# Single changes to a minibinder against ribonuclease VapC

The starting design is a 69-residue minibinder that sets two helices against the bacterial ribonuclease VapC. All structures and binding effects here come from computation, not experiment.

Target sequence: MIYLESSALVKLVVAEPESSALRAYLAGQTGRVSSQLTRVEVLRAVRRANRPETTLRRAERTLERIALIPLDEPTLARAAALDPPALRSLDAIHLATALSIDRLHAVVTYDRRLADAAADAGLTVASPA

Starting design: QVPIEMVIEFFLDAIEWYMDQGFSREEAGRRAADELDAVIDRFLAEGKITPEDYEELQRRKEEILKEYQ

Predicted starting complex, target first:
């Protein structure tokens, strides 16, 4: 199982310098998972980048291939309590969601604050480049 | 062991990704083939595919690329 945080998912939709390395890292990996938050975060990121409709359709297809974990009360309660207190709310929800997954291979993110918090919580973090 | 079908799926998705970025069918195929070559070379070196699977993947790559010329 690989947890793909929104910054990683955007690179699977929009051409960025890390996109090829990320695809190569994910090649041969099974069980892609994220939070339902990514439906909001990824689609809004594509819209902010003023990308063509084909990019929005690719975003939808990409999200359909990923197991999106719903926001439930235990996850929200855990996110509220996570250290450090300065961790942004959306990052805390991603971290709490990742921590809820048994035998997670890695969290893939390019957000340094989330990466540091995930590593401090004992998760393996990858930022292929 | 990585199944051949997973590697083919990666290749087809890479082609689609490049076309979605605006590359022609031919250029998308070429760029995706370069990515595939790098991936299967690595998988062979890591023992994740057999030499027989490697040769089959090379054949399947060329077969698929004919559709993108």
């Amino acid at each position: 199982m690989i947890y793909l945080e929104s910054s990683a998912l955007v690179k699977l939709v929009v051409a960025e310098p890390e996109s090829s390395a990320l695809r190569a890292y994910l090649a041969g990996q099974t069980g892609r998972v994220s939070s339902q938050l990514t439906r909001v975060e990824v689609l809004r990121a594509v819209r902010r980048a003023n990308r063509p409709e084909t990019t929005l359709r690719r975003a939808e297809r990409t999200l359909e291939r990923i197991a999106l974990i719903p926001l439930d009360e235990p996850t929200l309660a855990r996110a509220a309590a996570l250290d450090p207190p300065a961790l942004r709310s959306l990052d805390a929800i991603h971290l709490a969601t990742a921590l809820s997954i048994d035998r997670l291979h890695a969290v893939v993110t390019y957000d340094r604050r989330l990466a540091d918090a995930a590593a401090d919580a004992g998760l393996t973090v990858a930022s292929p480049a | 062991q990585v199944p051949i079908e997973m590697v083919i799926e990666f290749f087809l998705d890479a082609i689609e990704w490049y076309m979605d970025q605006g590359f022609s069918r031919e250029e998308a195929g070429r760029r995706a083939a370069d990515e595939l070559d790098a991936v299967i070379d690595r998988f062979l070196a890591e023992g994740k595919i057999t030499p027989e699977d490697y040769e089959e993947l090379q054949r399947r790559k060329e077969e698929i690329l004919k559709e993108y010329q």

On the binder's first helix, Trp17 lies against target Ala15, Ser19, Arg23 and Arg58, while Asp13, Glu16 and Asp20 face a basic patch formed by target Arg58, Arg61 and Arg65. The second helix runs along target Ser20, Arg23, Ala24 and Ala27. Each variant is compared with the current lead, initially this design.

## R42L

R42L is predicted to be strongly deleterious. Arg42, on the binder's second helix, hydrogen-bonds to the backbone of target Ala24. Leucine's side chain cannot donate that bond, which may be why the variant has no reliable placement.

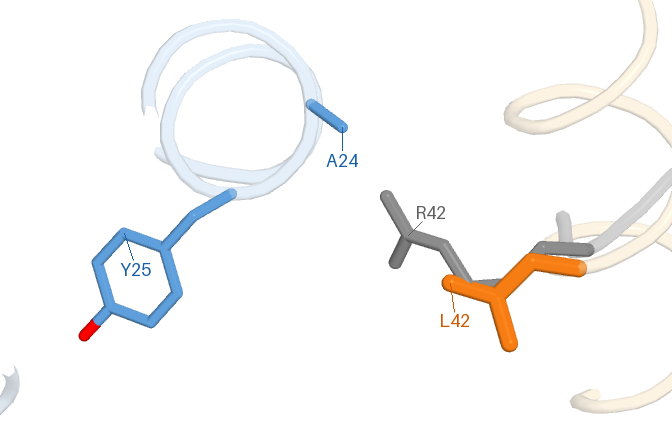
R42L beside target Ala24 and Tyr25, with the old side chain gray, the new one orange and target residues blue. Only one of the repeated predictions is pictured each time, with dashes for its possible hydrogen bonds; some don't hold up in repeat predictions, and the text doesn't count them.

## Q21R

With Q21R, the modelled interface deteriorates sharply. Binder Gln21, on the first helix, hydrogen-bonds to the backbone of target Val13 and Ala15. Arginine leaves the docking uncertain, perhaps because it is too long for this close approach.

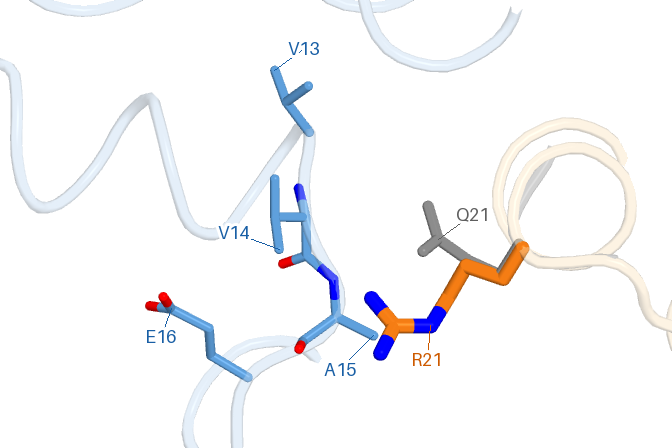
Q21R laid onto the earlier design's pose, with target Val13, Val14, Ala15 and Glu16.

## E16L

The prediction for E16L is deleterious. Binder Glu16 forms salt bridges with target Arg61 and Arg65, whereas leucine only grazes target Arg58. Binder Asp13 also loses its bridge to Arg58. New packing between binder Glu35 and target Ser20 apparently cannot offset the lost charge pairing.

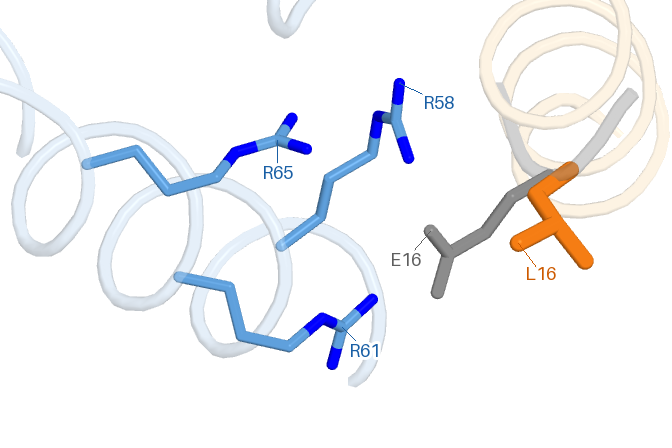
E16L with target Arg58, Arg61 and Arg65.

## E16W

E16W makes the modelled interface deteriorate severely. Like leucine, tryptophan cannot form salt bridges with the target's arginines, and its bulk may add a steric problem. No dependable pose emerges.

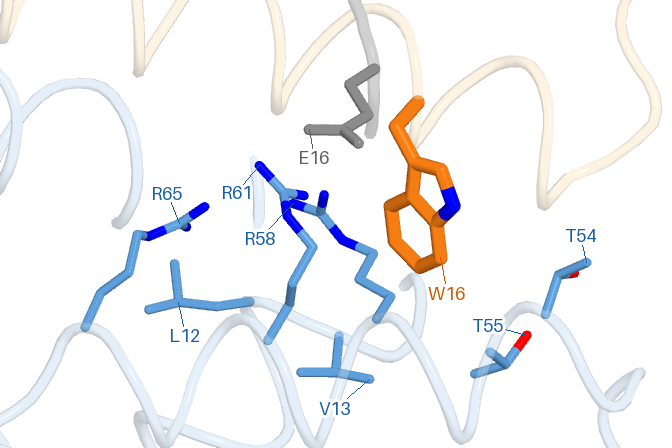
E16W among target residues including Leu12, Val13, Arg58, Arg61 and Arg65.

## F10Y

F10Y is expected to be deleterious. Either ring at this first-helix position rests on target Arg23 and Ala27. Binder Glu16 loses its salt bridge to target Arg65, but the local contacts do not explain the hydroxyl's cost.

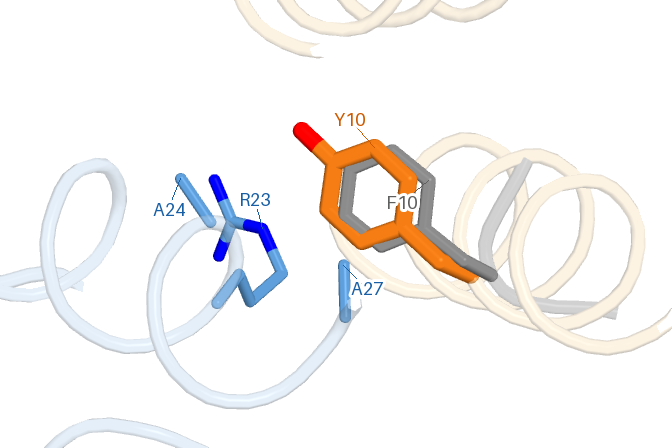
F10Y with target Arg23, Ala24 and Ala27.

## V2H

The modelled interface deteriorates with V2H. Val2, in the binder's N-terminal loop, brushes target Gly28, while histidine makes no lasting contact. Binder Phe43 comes off target Ala27, and binder Glu16 loses its bridge to target Arg65. How these distant effects arise is unclear.

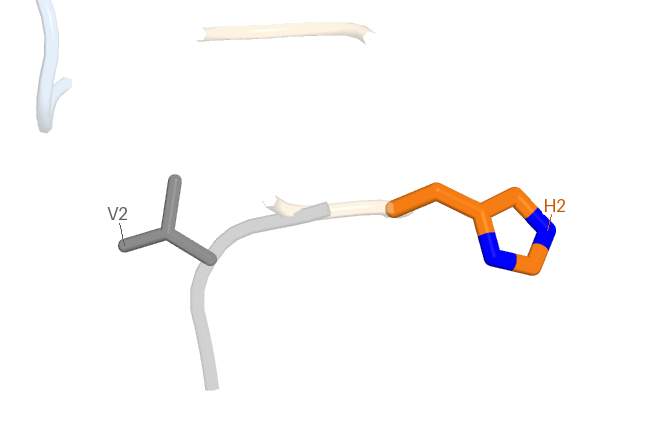
V2H with the old binder laid onto the new pose and no target residue near enough to draw.

## W17D

W17D is computed to be highly deleterious. Besides its broad packing, binder Trp17 hydrogen-bonds to the backbone of target Leu12. With aspartate, the binder cannot be placed with confidence. A small, charged side chain probably leaves this partly nonpolar surface poorly covered, despite the arginines nearby.

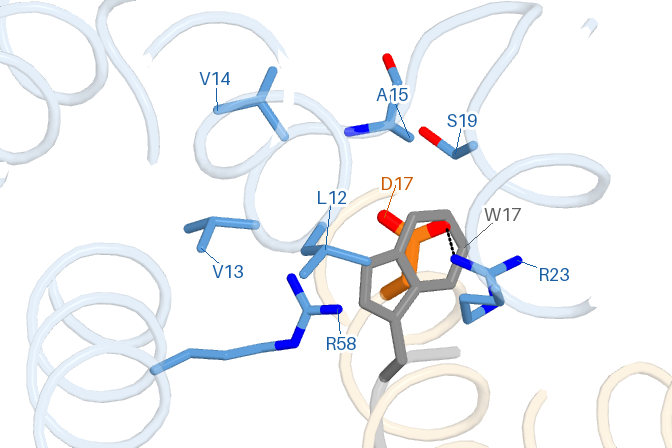
W17D with target Leu12 through Ala15, Ser19, Arg23 and Arg58.

## A14D

Under A14D, the modelled interface deteriorates greatly. Ala14, on the binder's first helix, only skims target Arg23. Aspartate might seem a natural partner for arginine, yet the complex becomes ill-defined. The position may be too enclosed for a larger, charged group.

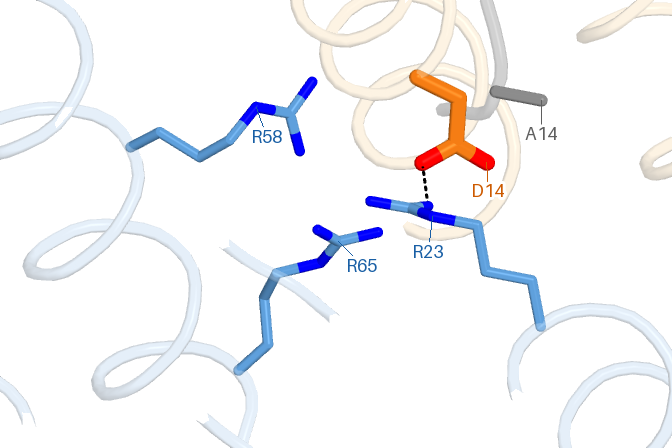
A14D with target Arg23, Arg58 and Arg65.

## D13Y

D13Y has a large deleterious effect in the prediction. Binder Asp13 forms salt bridges with target Arg58 and Arg65. Tyrosine replaces that charge with a bulky neutral ring, a plausible reason why no convincing pose remains.

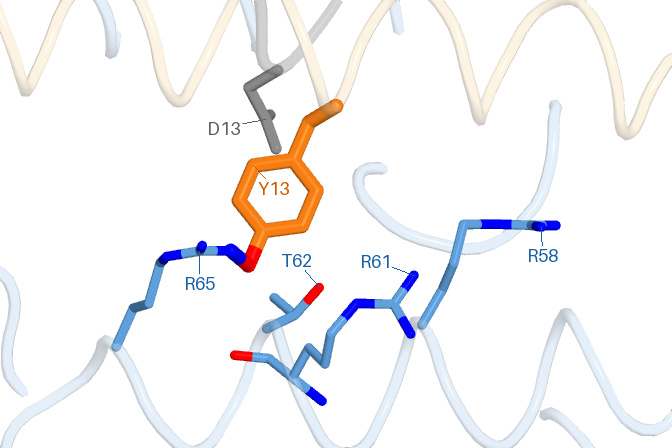
D13Y with target Arg58, Arg61, Thr62 and Arg65.

## E35L

E35L is predicted to be severely deleterious. From the second helix, binder Glu35 hydrogen-bonds to target Ser20 and pairs with the charge of target Arg23. Leucine can do neither, and the variant's uncertain placement suggests that these polar contacts help position the helix.

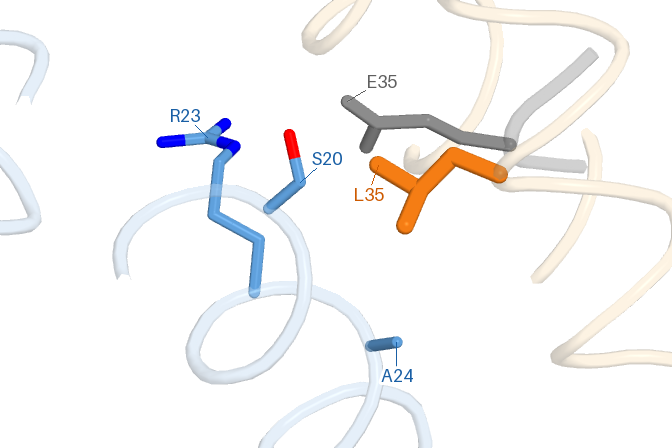
E35L with target Ser20, Arg23 and Ala24.

## W17F

With W17F, the modelled interface improves greatly. Phenylalanine gives up the hydrogen bond to target Leu12 and the contact with Ser19, but keeps Ala15, Arg23 and Arg58 and now nestles against Leu12, Val13 and Val14. The smaller, nonpolar ring seems to fit this hydrophobic stretch better.

Binder Asp20, Gln21 and Glu35 also gain packing against target Thr54, Val14 and Ser20, respectively. Some polar contacts lapse: the salt bridges from binder Glu16 to target Arg65 and binder Asp20 to target Arg58, and the hydrogen bond from Glu35 to Ser20. This variant becomes the current lead.

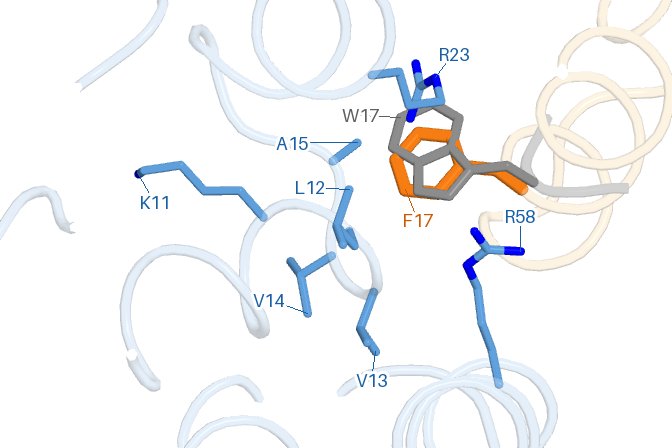
W17F with target Lys11 through Ala15, Arg23 and Arg58.

## Y18Q

Added to the current lead, Y18Q is predicted to be deleterious. Tyr18, on the binder's first helix, hydrogen-bonds to target Arg23, which glutamine scarcely reaches. Binder Gln21 gains a hydrogen bond to target Arg51, but binder Asp20, Gln21 and Glu35 give up interactions with target Thr54, Val14 and Ser20, respectively. The rigid ring probably holds its polar group in place better than a flexible chain does.

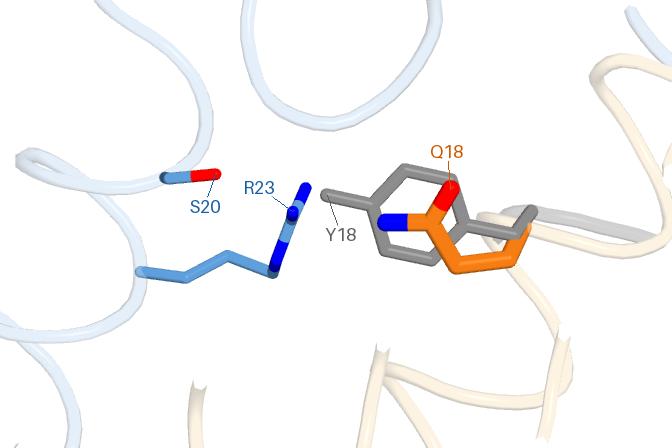
Y18Q with target Ser20 and Arg23.

## F17Y

The modelled interface deteriorates sharply with F17Y. Binder Phe17 sits against target Leu12 through Ala15, whereas tyrosine yields no trustworthy pose. Since tryptophan is tolerated, size alone is an unlikely cause. The hydroxyl may be buried without a partner.

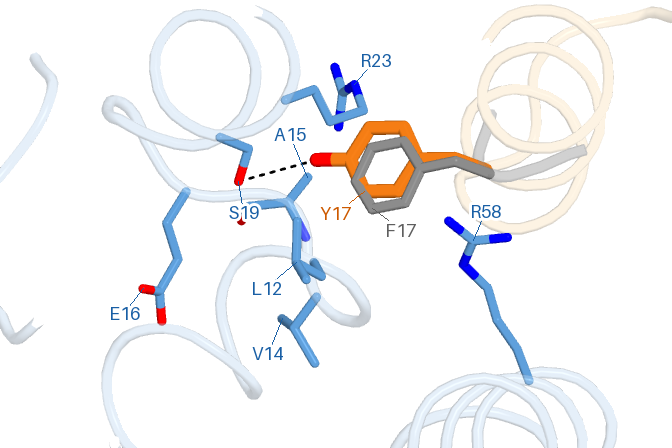
F17Y among target residues including Leu12, Val14, Ala15, Ser19, Arg23 and Arg58.

## E35F

E35F is expected to be strongly deleterious. In the current lead, binder Glu35 touches target Ser20 and forms a salt bridge with target Arg23. Phenylalanine, like leucine, leaves the docking unresolved, suggesting that hydrophobic bulk cannot stand in for the charge.

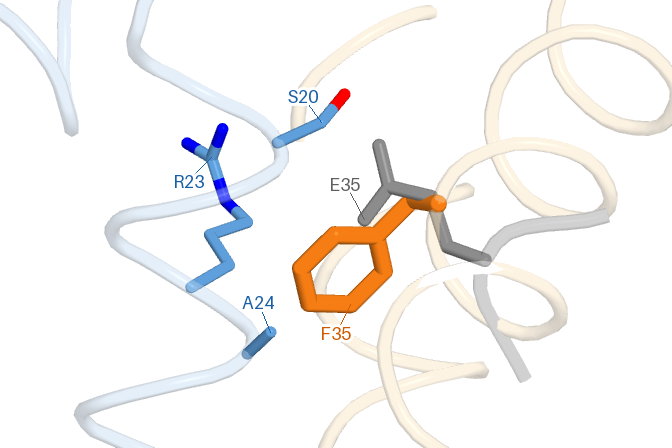
E35F with target Ser20, Arg23 and Ala24.

## Q21N

Q21N is predicted to be beneficial. Asparagine keeps glutamine's hydrogen bonds to the backbone of target Val13 and Ala15, and its packing against Val14 and Ala15. Binder Phe17 gains contact with target Ser19, while binder Glu16 loses a salt bridge to target Arg58. The contacts alone hardly explain the gain, though a shorter amide may make the same bonds with less flexibility to surrender. W17F+Q21N becomes the current lead.

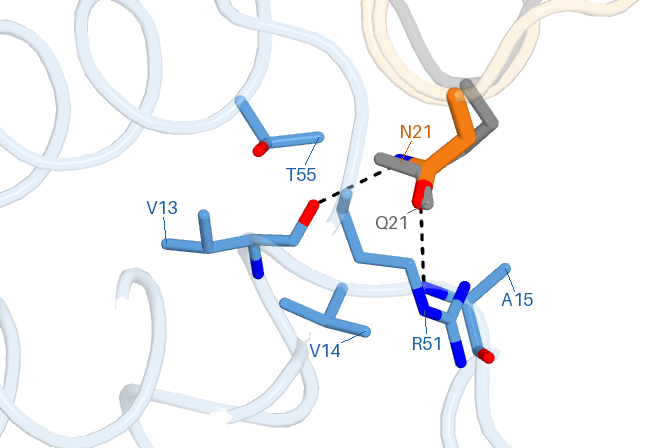
Q21N with target Val13, Val14, Ala15, Arg51 and Thr55.

## A14Y

With A14Y, the modelled interface deteriorates. Tyrosine leans on target Arg23, which alanine hardly meets, and binder Glu16 regains its bridge to target Arg58. However, binder Phe10 loses Arg23, and binder Met6 lifts off target Gly28 and Thr30. The ring appears to make its contact at its neighbours' expense, and Ala14 is kept.

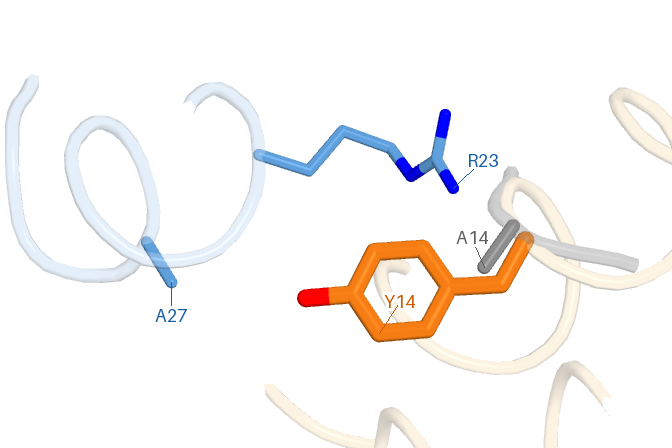
A14Y with target Arg23 and Ala27.

## The resulting design

The best design overall carries W17F+Q21N. Its interface is confidently predicted and greatly improved over the starting model.

Final sequence: QVPIEMVIEFFLDAIEFYMDNGFSREEAGRRAADELDAVIDRFLAEGKITPEDYEELQRRKEEILKEYQ

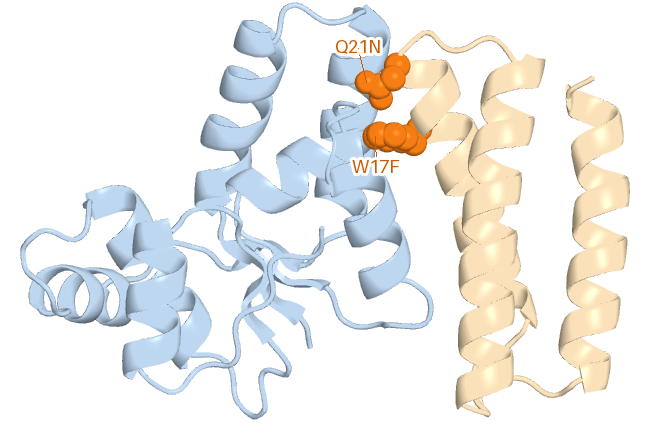
The whole final complex, with the target pale blue, the binder pale orange and the side chains changed by W17F+Q21N as orange spheres.

## What VapC wants from a binder

The predictions favor a nonpolar ring and a short amide against the target's Leu12 to Ala15 stretch: binder Phe17 for packing and Asn21 for backbone hydrogen bonds. Aspartate or tyrosine at binder position 17 and arginine at 21 are strongly disfavored.

Around target Arg23, the models prefer binder Phe10, the hydrogen-bonding Tyr18, the acidic Glu35 and a small, neutral Ala14. Binder Asp13 and Asp20 complement the target's Arg58, Arg61 and Arg65 patch. Glutamate also outperforms leucine and tryptophan at binder position 16 in the starting design, although its salt bridges are absent from the final model.

Binder Arg42 holds the backbone of target Ala24, while the nonpolar Val2, Met6, Val39 and Phe43 cover the target surface from Ala24 to Thr30. The roles of binder Met6, Asp20, Val39 and Phe43 rest on contacts alone, as none is varied. Overall, the predictions favor modest trimming that refines an existing fit, and they disfavor trading salt bridges or the Arg42 hydrogen bond for hydrophobic bulk.